The target is the LexA repressor from Bacillota.

Target sequence: MADNKSKQIFADNLRYYMNKNGKNGTNIIDDLNIKNSTFYNWLSAETYPRIDKIELLADYFGITKADLVEDKTETNKKSTGKEPVDLDKALSEEGMAMFDGQPLSEEYKRALLAMLNTMKDNGK

Starting nanobody, numbered sequentially along the chain: EVQLVESGGGVVQPGGSLRLSCAASGFISRIFHVYWYRQAAGIERELIASITDSGSIMYVDSVKGRFTISRDNSENTMYLQMNSLRAEDTGLYYCAAEIYDSETDYYYLYWGQGTLVTVSS

In silico complex, binder last:
Amino acid sequence: MADNKSKQIFADNLRYYMNKNGKNGTNIIDDLNIKNSTFYNWLSAETYPRIDKIELLADYFGITKADLVEDKTETNKKSTGKEPVDLDKALSEEGMAMFDGQPLSEEYKRALLAMLNTMKDNGK
Amino acid sequence: EVQLVESGGGVVQPGGSLRLSCAASGFISRIFHVYWYRQAAGIERELIASITDSGSIMYVDSVKGRFTISRDNSENTMYLQMNSLRAEDTGLYYCAAEIYDSETDYYYLYWGQGTLVTVSS
């Protein structure tokens, strides 16, 4: 039910941060002294870790507990990292811009455009 | 007893493709998490992709969209399809797999010996 969805979200986030940090299961088990079967039950979404284990993993990856337990699939940025973003287009009413994994409101987009235009005129 | 053997490495031009295979042999109970790593000269081995027995897949950003990990559980074989290869992809590629032993209730990590990929202009 809801617990099954939460288990899958945690497992997906755990795998994401493992890959981001270049860690396999043995690395984490050894580094954090976690029982082998316990760790793999988390990864298979069969169990959900207690809060102290979530905190331990968050500290290990240098992230927050929310990063491990919240659904981030729709808000995850796909970062190629290599191409510039045209802010005129991204902040337009037609554009989709995100900050901290959340879409910017139209109000915020307009405020940012106004600030940029002011800076551009002054820095002429 | 359990062995992983990579194959499919070779020399390819930039923009080319290679398909790596990793075959597991011996007594195989359950292969859970499969990883692909690569190691360039003078650099530590880096994780680039993983896949679970349920098919959940993760990639690092540098290979996302170019590489595809997959597995064939009926043949205990894991794959890495590498497209749009770049000079920076040159290196030794390793598979690693976590294989369950029901007698000890324990997942053991096994490594292949690596297969060399060279992307040369």

All structures and changes in binding described here are computed predictions, and none has been checked by measurement.

## Design 1: Tyr106 and Tyr107

In the binder's CDR3, Tyr106 rests against LexA's Asn36, while Tyr107 hydrogen-bonds to that residue through its backbone and touches LexA's Tyr40. How would binding shift with Tyr106 to Arg and Tyr107 to Arg?

It would likely weaken greatly, and no reliable bound structure emerges. Two flexible, positive side chains may be poor replacements for the flat rings.

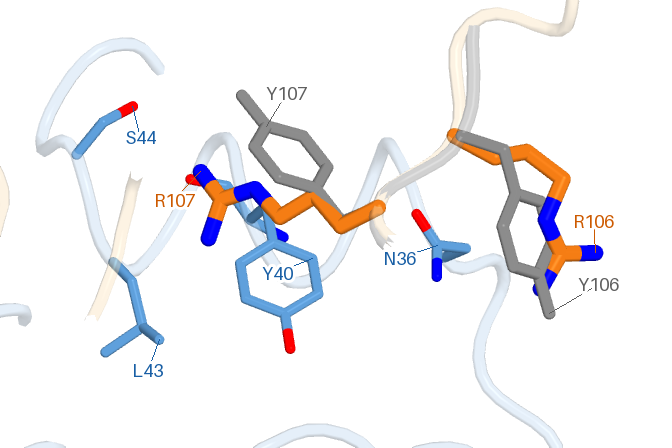
Tyr106 to Arg and Tyr107 to Arg, overlaid on the earlier pose near LexA's Asn36 and Tyr40, with old side chains gray, new ones orange and target residues blue. The close-ups each come from a single predicted structure, whose polar contacts are dashed; a bond that most other predictions lack is treated as absent in the text.

## Design 2: Phe32 and Ser56

Phe32 in CDR1 nestles against LexA's Tyr40, Leu43 and Ser44, and Ser56 in CDR2 grazes LexA's Arg15. Does combining Phe32 to Leu with Ser56 to Arg weaken or strengthen the association?

The prediction is that it weakens, leaving the binder's placement uncertain. Leucine may cover the target helix less fully, or the new arginine may repel Arg15.

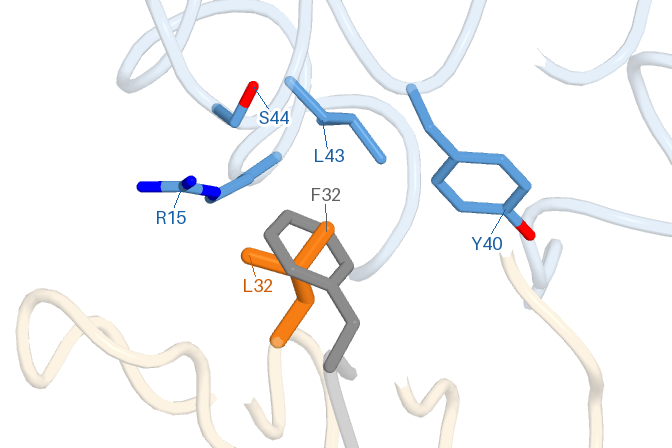
Phe32 to Leu beside LexA's Tyr40, Leu43 and Ser44.

## Design 3: Ser56 and Asp105

The binder's Ser56 only brushes LexA's Arg15, and Asp105 in CDR3 has no steady partner on the target. With Ser56 to His and Asp105 to Tyr, would binding suffer?

Yes, it is predicted to suffer badly, and no convincing complex forms. The sparse original contacts do not explain so large a loss.

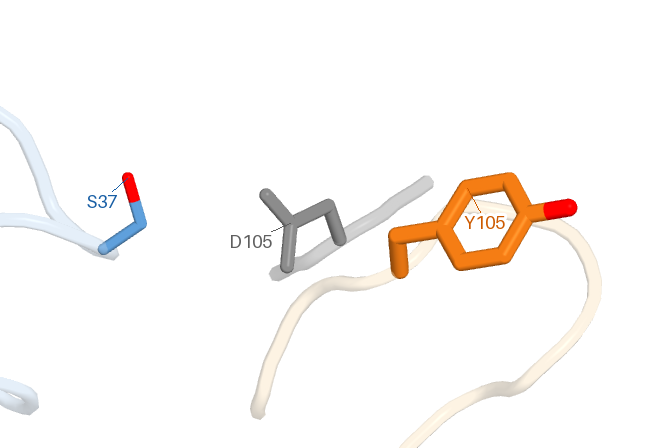
Asp105 to Tyr, overlaid on the earlier pose near LexA's Ser37.

## Design 4: Tyr107 and Leu109

In CDR3, Tyr107 meets LexA's Asn36 and Tyr40, while Leu109 lightly touches LexA's Asn24 and Thr26. Is there any benefit from Tyr107 to Leu with Leu109 to Asp?

None: the pair is a predicted liability, with no settled binding position. Losing the ring may loosen packing, and aspartate may be costly to strip of water.

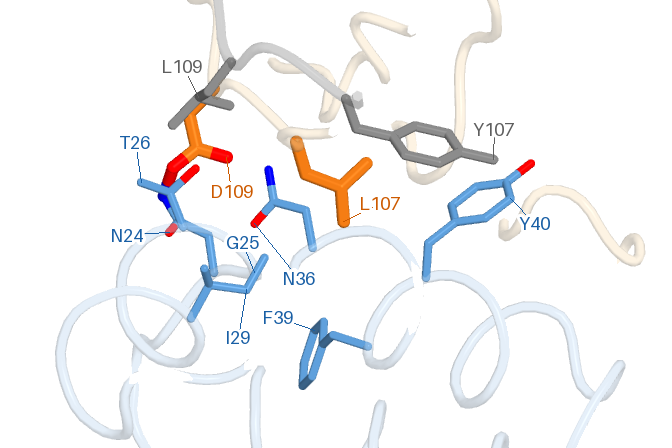
Tyr107 to Leu and Leu109 to Asp near LexA's Asn24, Thr26, Asn36 and Tyr40.

## Design 5: Tyr35 and Glu98

Tyr35 in CDR1 and Glu98 in CDR3 both hydrogen-bond to the backbone of LexA's Gly25. Tyr35 also leans on LexA's Asn24, and Glu98 touches and hydrogen-bonds to LexA's Tyr40. What would Tyr35 to Ala and Glu98 to Pro do to binding?

It would probably fall sharply, and the model cannot place the binder reliably. Neither new side chain can supply those hydrogen bonds, and proline may also distort CDR3.

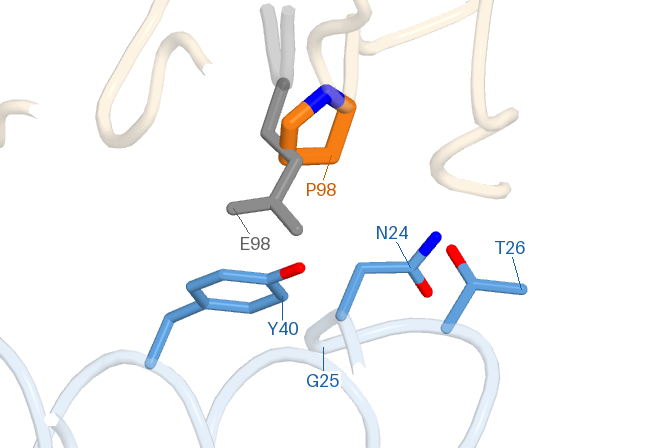
Glu98 to Pro, overlaid on the earlier pose near LexA's Gly25 and Tyr40.

## Design 6: Phe32 and Ser56 revisited

Recall that the binder's Phe32 covers LexA's Tyr40, Leu43 and Ser44, while its Ser56 skims LexA's Arg15. Does Phe32 to Leu with Ser56 to Asp loosen or tighten the association?

It is predicted to loosen it, with no dependable pose. Aspartate could attract Arg15, yet either charge at position 56 now accompanies a loss. Suspicion falls on the shared leucine, though it is never tested alone.

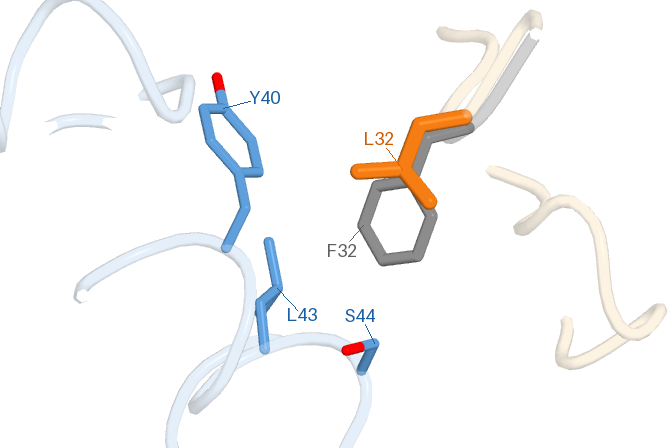
Phe32 to Leu with LexA's Tyr40, Leu43 and Ser44.

## Design 7: Thr52 and Tyr107

Thr52 in CDR2 lies against LexA's Arg15, and Tyr107 in CDR3 engages LexA's Asn36 and Tyr40. Would Thr52 to Asp and Tyr107 to Glu hurt binding?

Yes, the computed loss is large, and the contacts become uncertain. Any attraction between aspartate and Arg15 may be outweighed by burying charge and removing an aromatic ring.

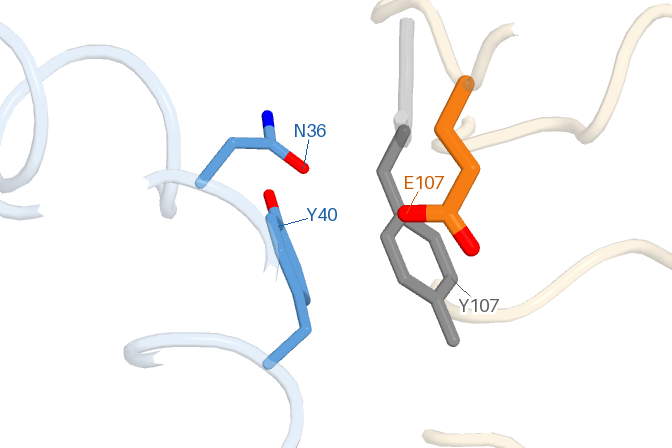
Tyr107 to Glu, overlaid on the earlier pose near LexA's Asn36 and Tyr40.

## Design 8: Phe32 and Ser50

The binder's Phe32 sits on the target helix bearing Tyr40, and Ser50 in CDR2 hydrogen-bonds to LexA's Asn19. Is anything gained from Phe32 to Ala with Ser50 to Lys?

No, predicted binding is far worse, with no clear docking arrangement. Alanine probably leaves a gap, while lysine may crowd a spot that fits serine.

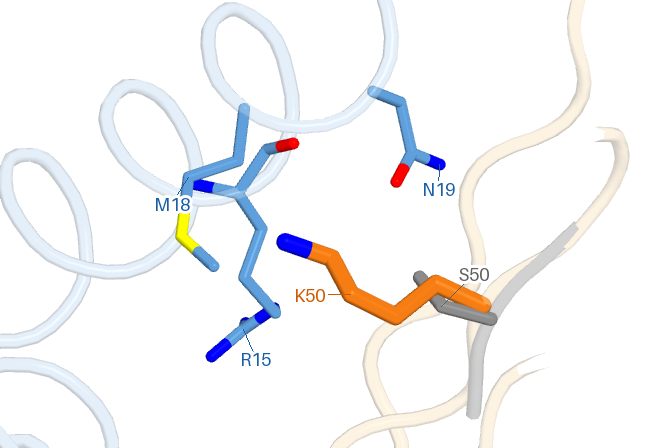
Ser50 to Lys, overlaid on the earlier pose near LexA's Arg15, Met18 and Asn19.

## Design 9: Met58 and Glu98

Met58 in CDR2 stretches across LexA's Arg15, Tyr16 and Asn19, while the binder's Glu98 bridges LexA's Gly25 and Tyr40. How would binding respond to Met58 to Phe and Glu98 to Asp?

It would probably stay about the same, so the starting nanobody remains the best design so far. The pose shifts: Phe58 rests on Asn19, and the shorter Asp98 keeps its contacts with Tyr40 but loses the bond to Gly25. Both substitutions could be neutral, or their effects could cancel.

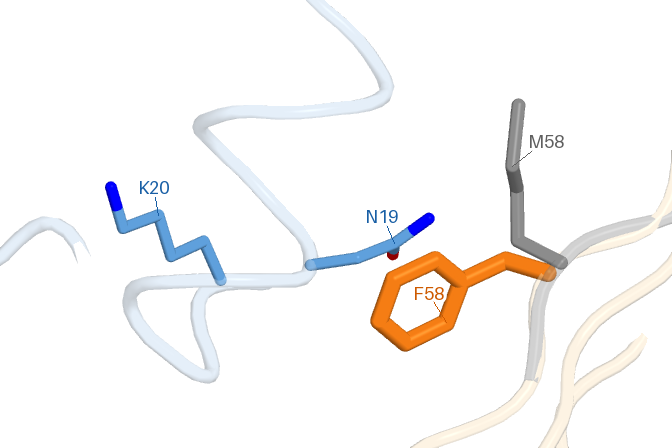
Met58 to Phe near LexA's Asn19 and Lys20, with the old binder overlaid on the new pose.

## Design 10: Tyr35 and Glu98 revisited

Between them, the binder's Tyr35 and Glu98 hold LexA's Asn24, Gly25 and Tyr40. Does Tyr35 to Asp with Glu98 to Tyr weaken or strengthen that hold?

It weakens it in the model, and no trustworthy pose appears. The pair still offers a ring and an acid, so their exact placement probably matters.

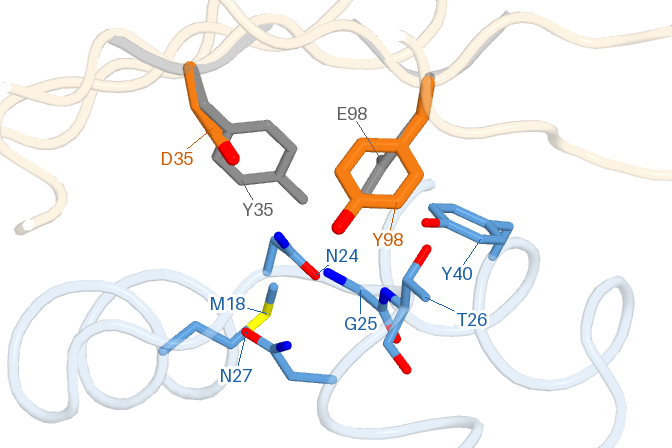
Tyr35 to Asp and Glu98 to Tyr, overlaid on the earlier pose near LexA's Asn24, Gly25 and Tyr40.

## Design 11: His33 and Met58

His33 in CDR1 and Met58 in CDR2 both touch LexA's Arg15, and Met58 also reaches LexA's Tyr16 and Asn19. With His33 to Ile and Met58 to Phe, would binding suffer?

No, it is predicted to improve greatly, and this becomes the best design so far. Ile33 just brushes LexA's Leu43, while Phe58 lies against LexA's Tyr16, Asn19 and Lys20. Position 33 may prefer a nonpolar side chain. However, the two designs containing Phe58 also differ at position 98, so neither substitution earns sole credit.

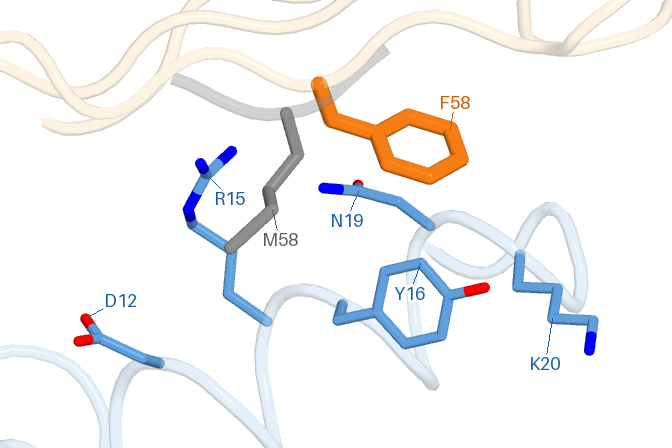
Met58 to Phe among LexA's Arg15, Tyr16, Asn19 and Lys20.

## Design 12: Phe32 and Tyr35

With Ile33 and Phe58 carried forward, the binder's Phe32 still meets LexA's Tyr40, Leu43 and Ser44, and its Tyr35 touches LexA's Asn24. Any benefit from Phe32 to Trp with Tyr35 to Gln?

None: a large loss is predicted, and the complex is poorly defined. Tryptophan may be too bulky here, and glutamine lacks tyrosine's broad packing face.

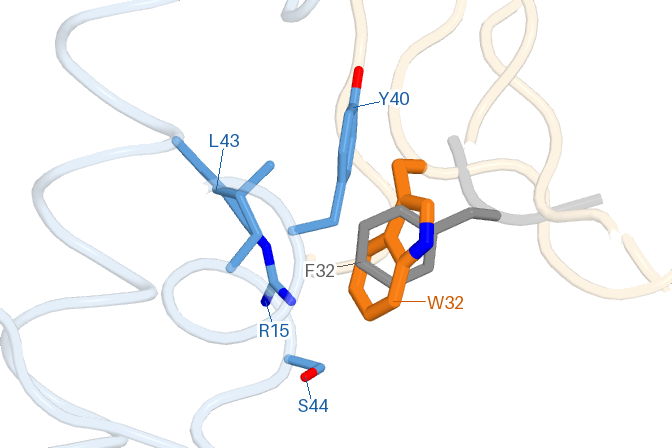
Phe32 to Trp near LexA's Tyr40, Leu43 and Ser44.

## Design 13: Tyr106 and Leu109

In CDR3, Tyr106 contacts LexA's Asn36, and Leu109 now rests on LexA's Thr26. How would binding shift with Tyr106 to Asp and Leu109 to Gln?

It would likely drop steeply, with no reliable picture of the new contacts. Trading a ring for a short acid may cost packing, but this pair cannot tell us which substitution is responsible.

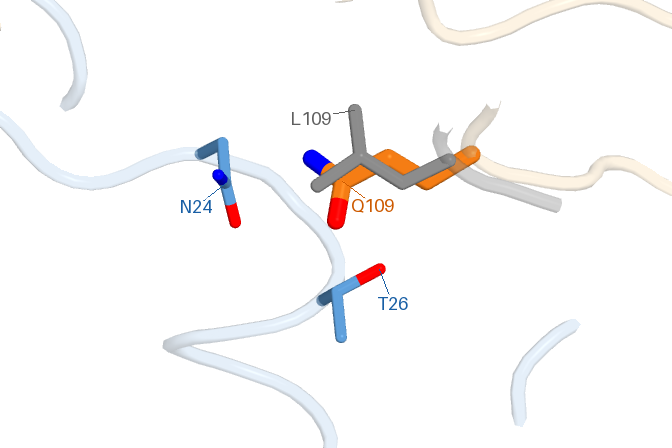
Leu109 to Gln beside LexA's Asn24 and Thr26.

## Design 14: Tyr106 and Tyr107 revisited

These neighboring binder tyrosines both contact LexA's Asn36, and Tyr107 also meets LexA's Tyr40. Does Tyr106 to Phe with Tyr107 to Trp weaken or strengthen the association?

It is computed to weaken it greatly. Yet Phe106 still touches Asn36, and Trp107 keeps both the backbone hydrogen bond and the packing against Tyr40. The contacts leave this loss unexplained, though simply being aromatic appears insufficient.

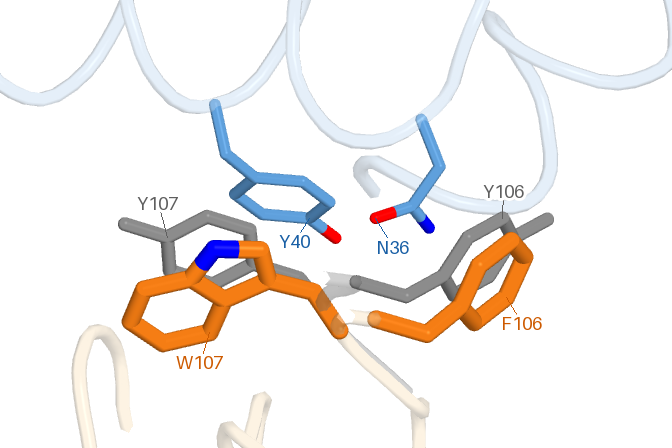
Tyr106 to Phe and Tyr107 to Trp near LexA's Asn36 and Tyr40, with the old binder overlaid on the new pose.

## Design 15: Tyr35 and Tyr107

The binder's Tyr35 lies against LexA's Asn24, and its Tyr107 spans LexA's Asn36 and Tyr40. Would Tyr35 to Asn and Tyr107 to Thr harm binding?

Yes, severe harm is expected, and the binder finds no definite position. These small polar side chains probably cannot fill the space the rings leave.

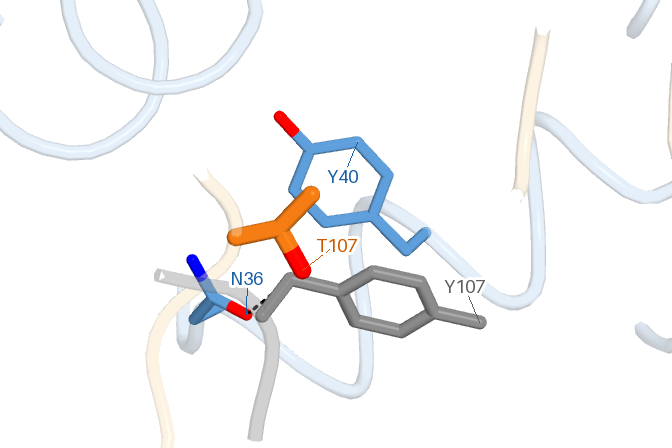
Tyr107 to Thr beside LexA's Asn36 and Tyr40.

## Design 16: Ile33 and Phe58

The binder's Ile33 grazes LexA's Leu43, and its Phe58 covers LexA's Tyr16, Asn19 and Lys20. Is there any benefit from Ile33 to Met with Phe58 to Leu?

Yes, a large predicted benefit makes this the best design so far. Both new side chains press against LexA's Arg15, and Leu58 also touches Asn19. The binder's Tyr35 regains its hydrogen bond to LexA's Gly25, while Asn19 trades a bond with the binder's Ser50 for one with the binder's Tyr59 backbone. Flexible nonpolar side chains may fit well along arginine's hydrocarbon stem, letting their neighbors settle.

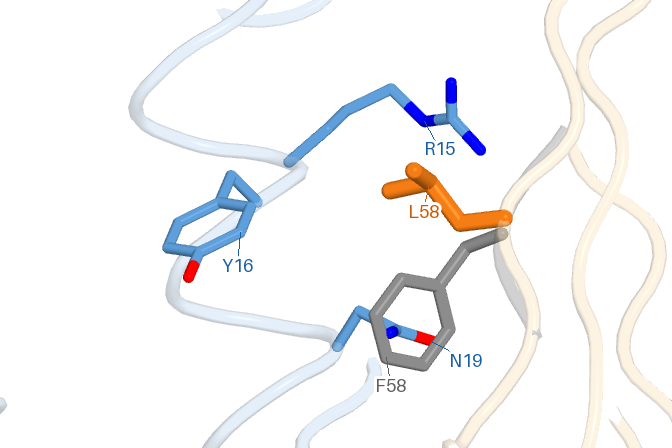
Phe58 to Leu near LexA's Arg15, Tyr16 and Asn19, with the old binder overlaid on the new pose.

## Design 17: Ile57 and Leu109

With Met33 and Leu58 retained, Ile57 in CDR2 skims LexA's Arg15, and Leu109 in CDR3 touches LexA's Thr26. How would binding change with Ile57 to Ala and Leu109 to Gln?

It would probably strengthen, and both substitutions are kept. Ala57 still only skims Arg15. Gln109 stays against Thr26 and hydrogen-bonds to it and to LexA's Asn24, while the binder's Glu98 gains a bond to the Thr26 backbone. An amide seems to suit this polar patch. That points to Asp106 as the problem in design 13, although the surrounding sequences differ.

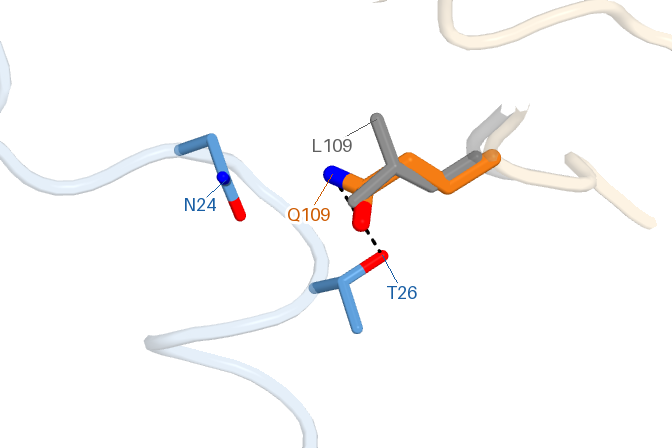
Leu109 to Gln with LexA's Asn24 and Thr26.

## What does LexA want from a binder?

Design 17 is the best overall and is predicted to bind far better than the start. It carries His33 to Met, Ile57 to Ala, Met58 to Leu and Leu109 to Gln.

Final sequence: EVQLVESGGGVVQPGGSLRLSCAASGFISRIFMVYWYRQAAGIERELIASITDSGSALYVDSVKGRFTISRDNSENTMYLQMNSLRAEDTGLYYCAAEIYDSETDYYYQYWGQGTLVTVSS

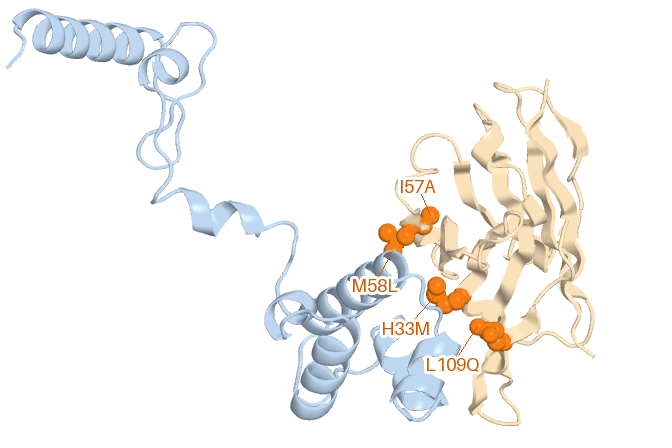
The whole final complex, with LexA pale blue, the binder pale orange and side chains that differ from the start as orange spheres.

Along LexA's helix from Asn36 to Ser44, the predictions favor keeping the binder's aromatic Phe32, Tyr106 and Tyr107. They also favor a flexible nonpolar residue at position 33, where methionine rests on LexA's Leu43 in the final model.

Around LexA's Asn24, Gly25 and Thr26, they favor hydrogen-bonding side chains with enough reach: the binder's Tyr35, framework Tyr37, Gln109 and Glu98, which also bonds to LexA's Tyr40.

Beside LexA's Arg15 and Asn19, they favor leucine at binder position 58, with small polar residues at 50, 52 and 56. Both Ser50 and Ser56 end up hydrogen-bonded to Arg15.

The predictions discourage shrinking or enlarging the aromatic side chains at 32, 35, 106 and 107, and adding charges at the interface. Because every substitution comes paired with another, each preference at a single position remains an inference.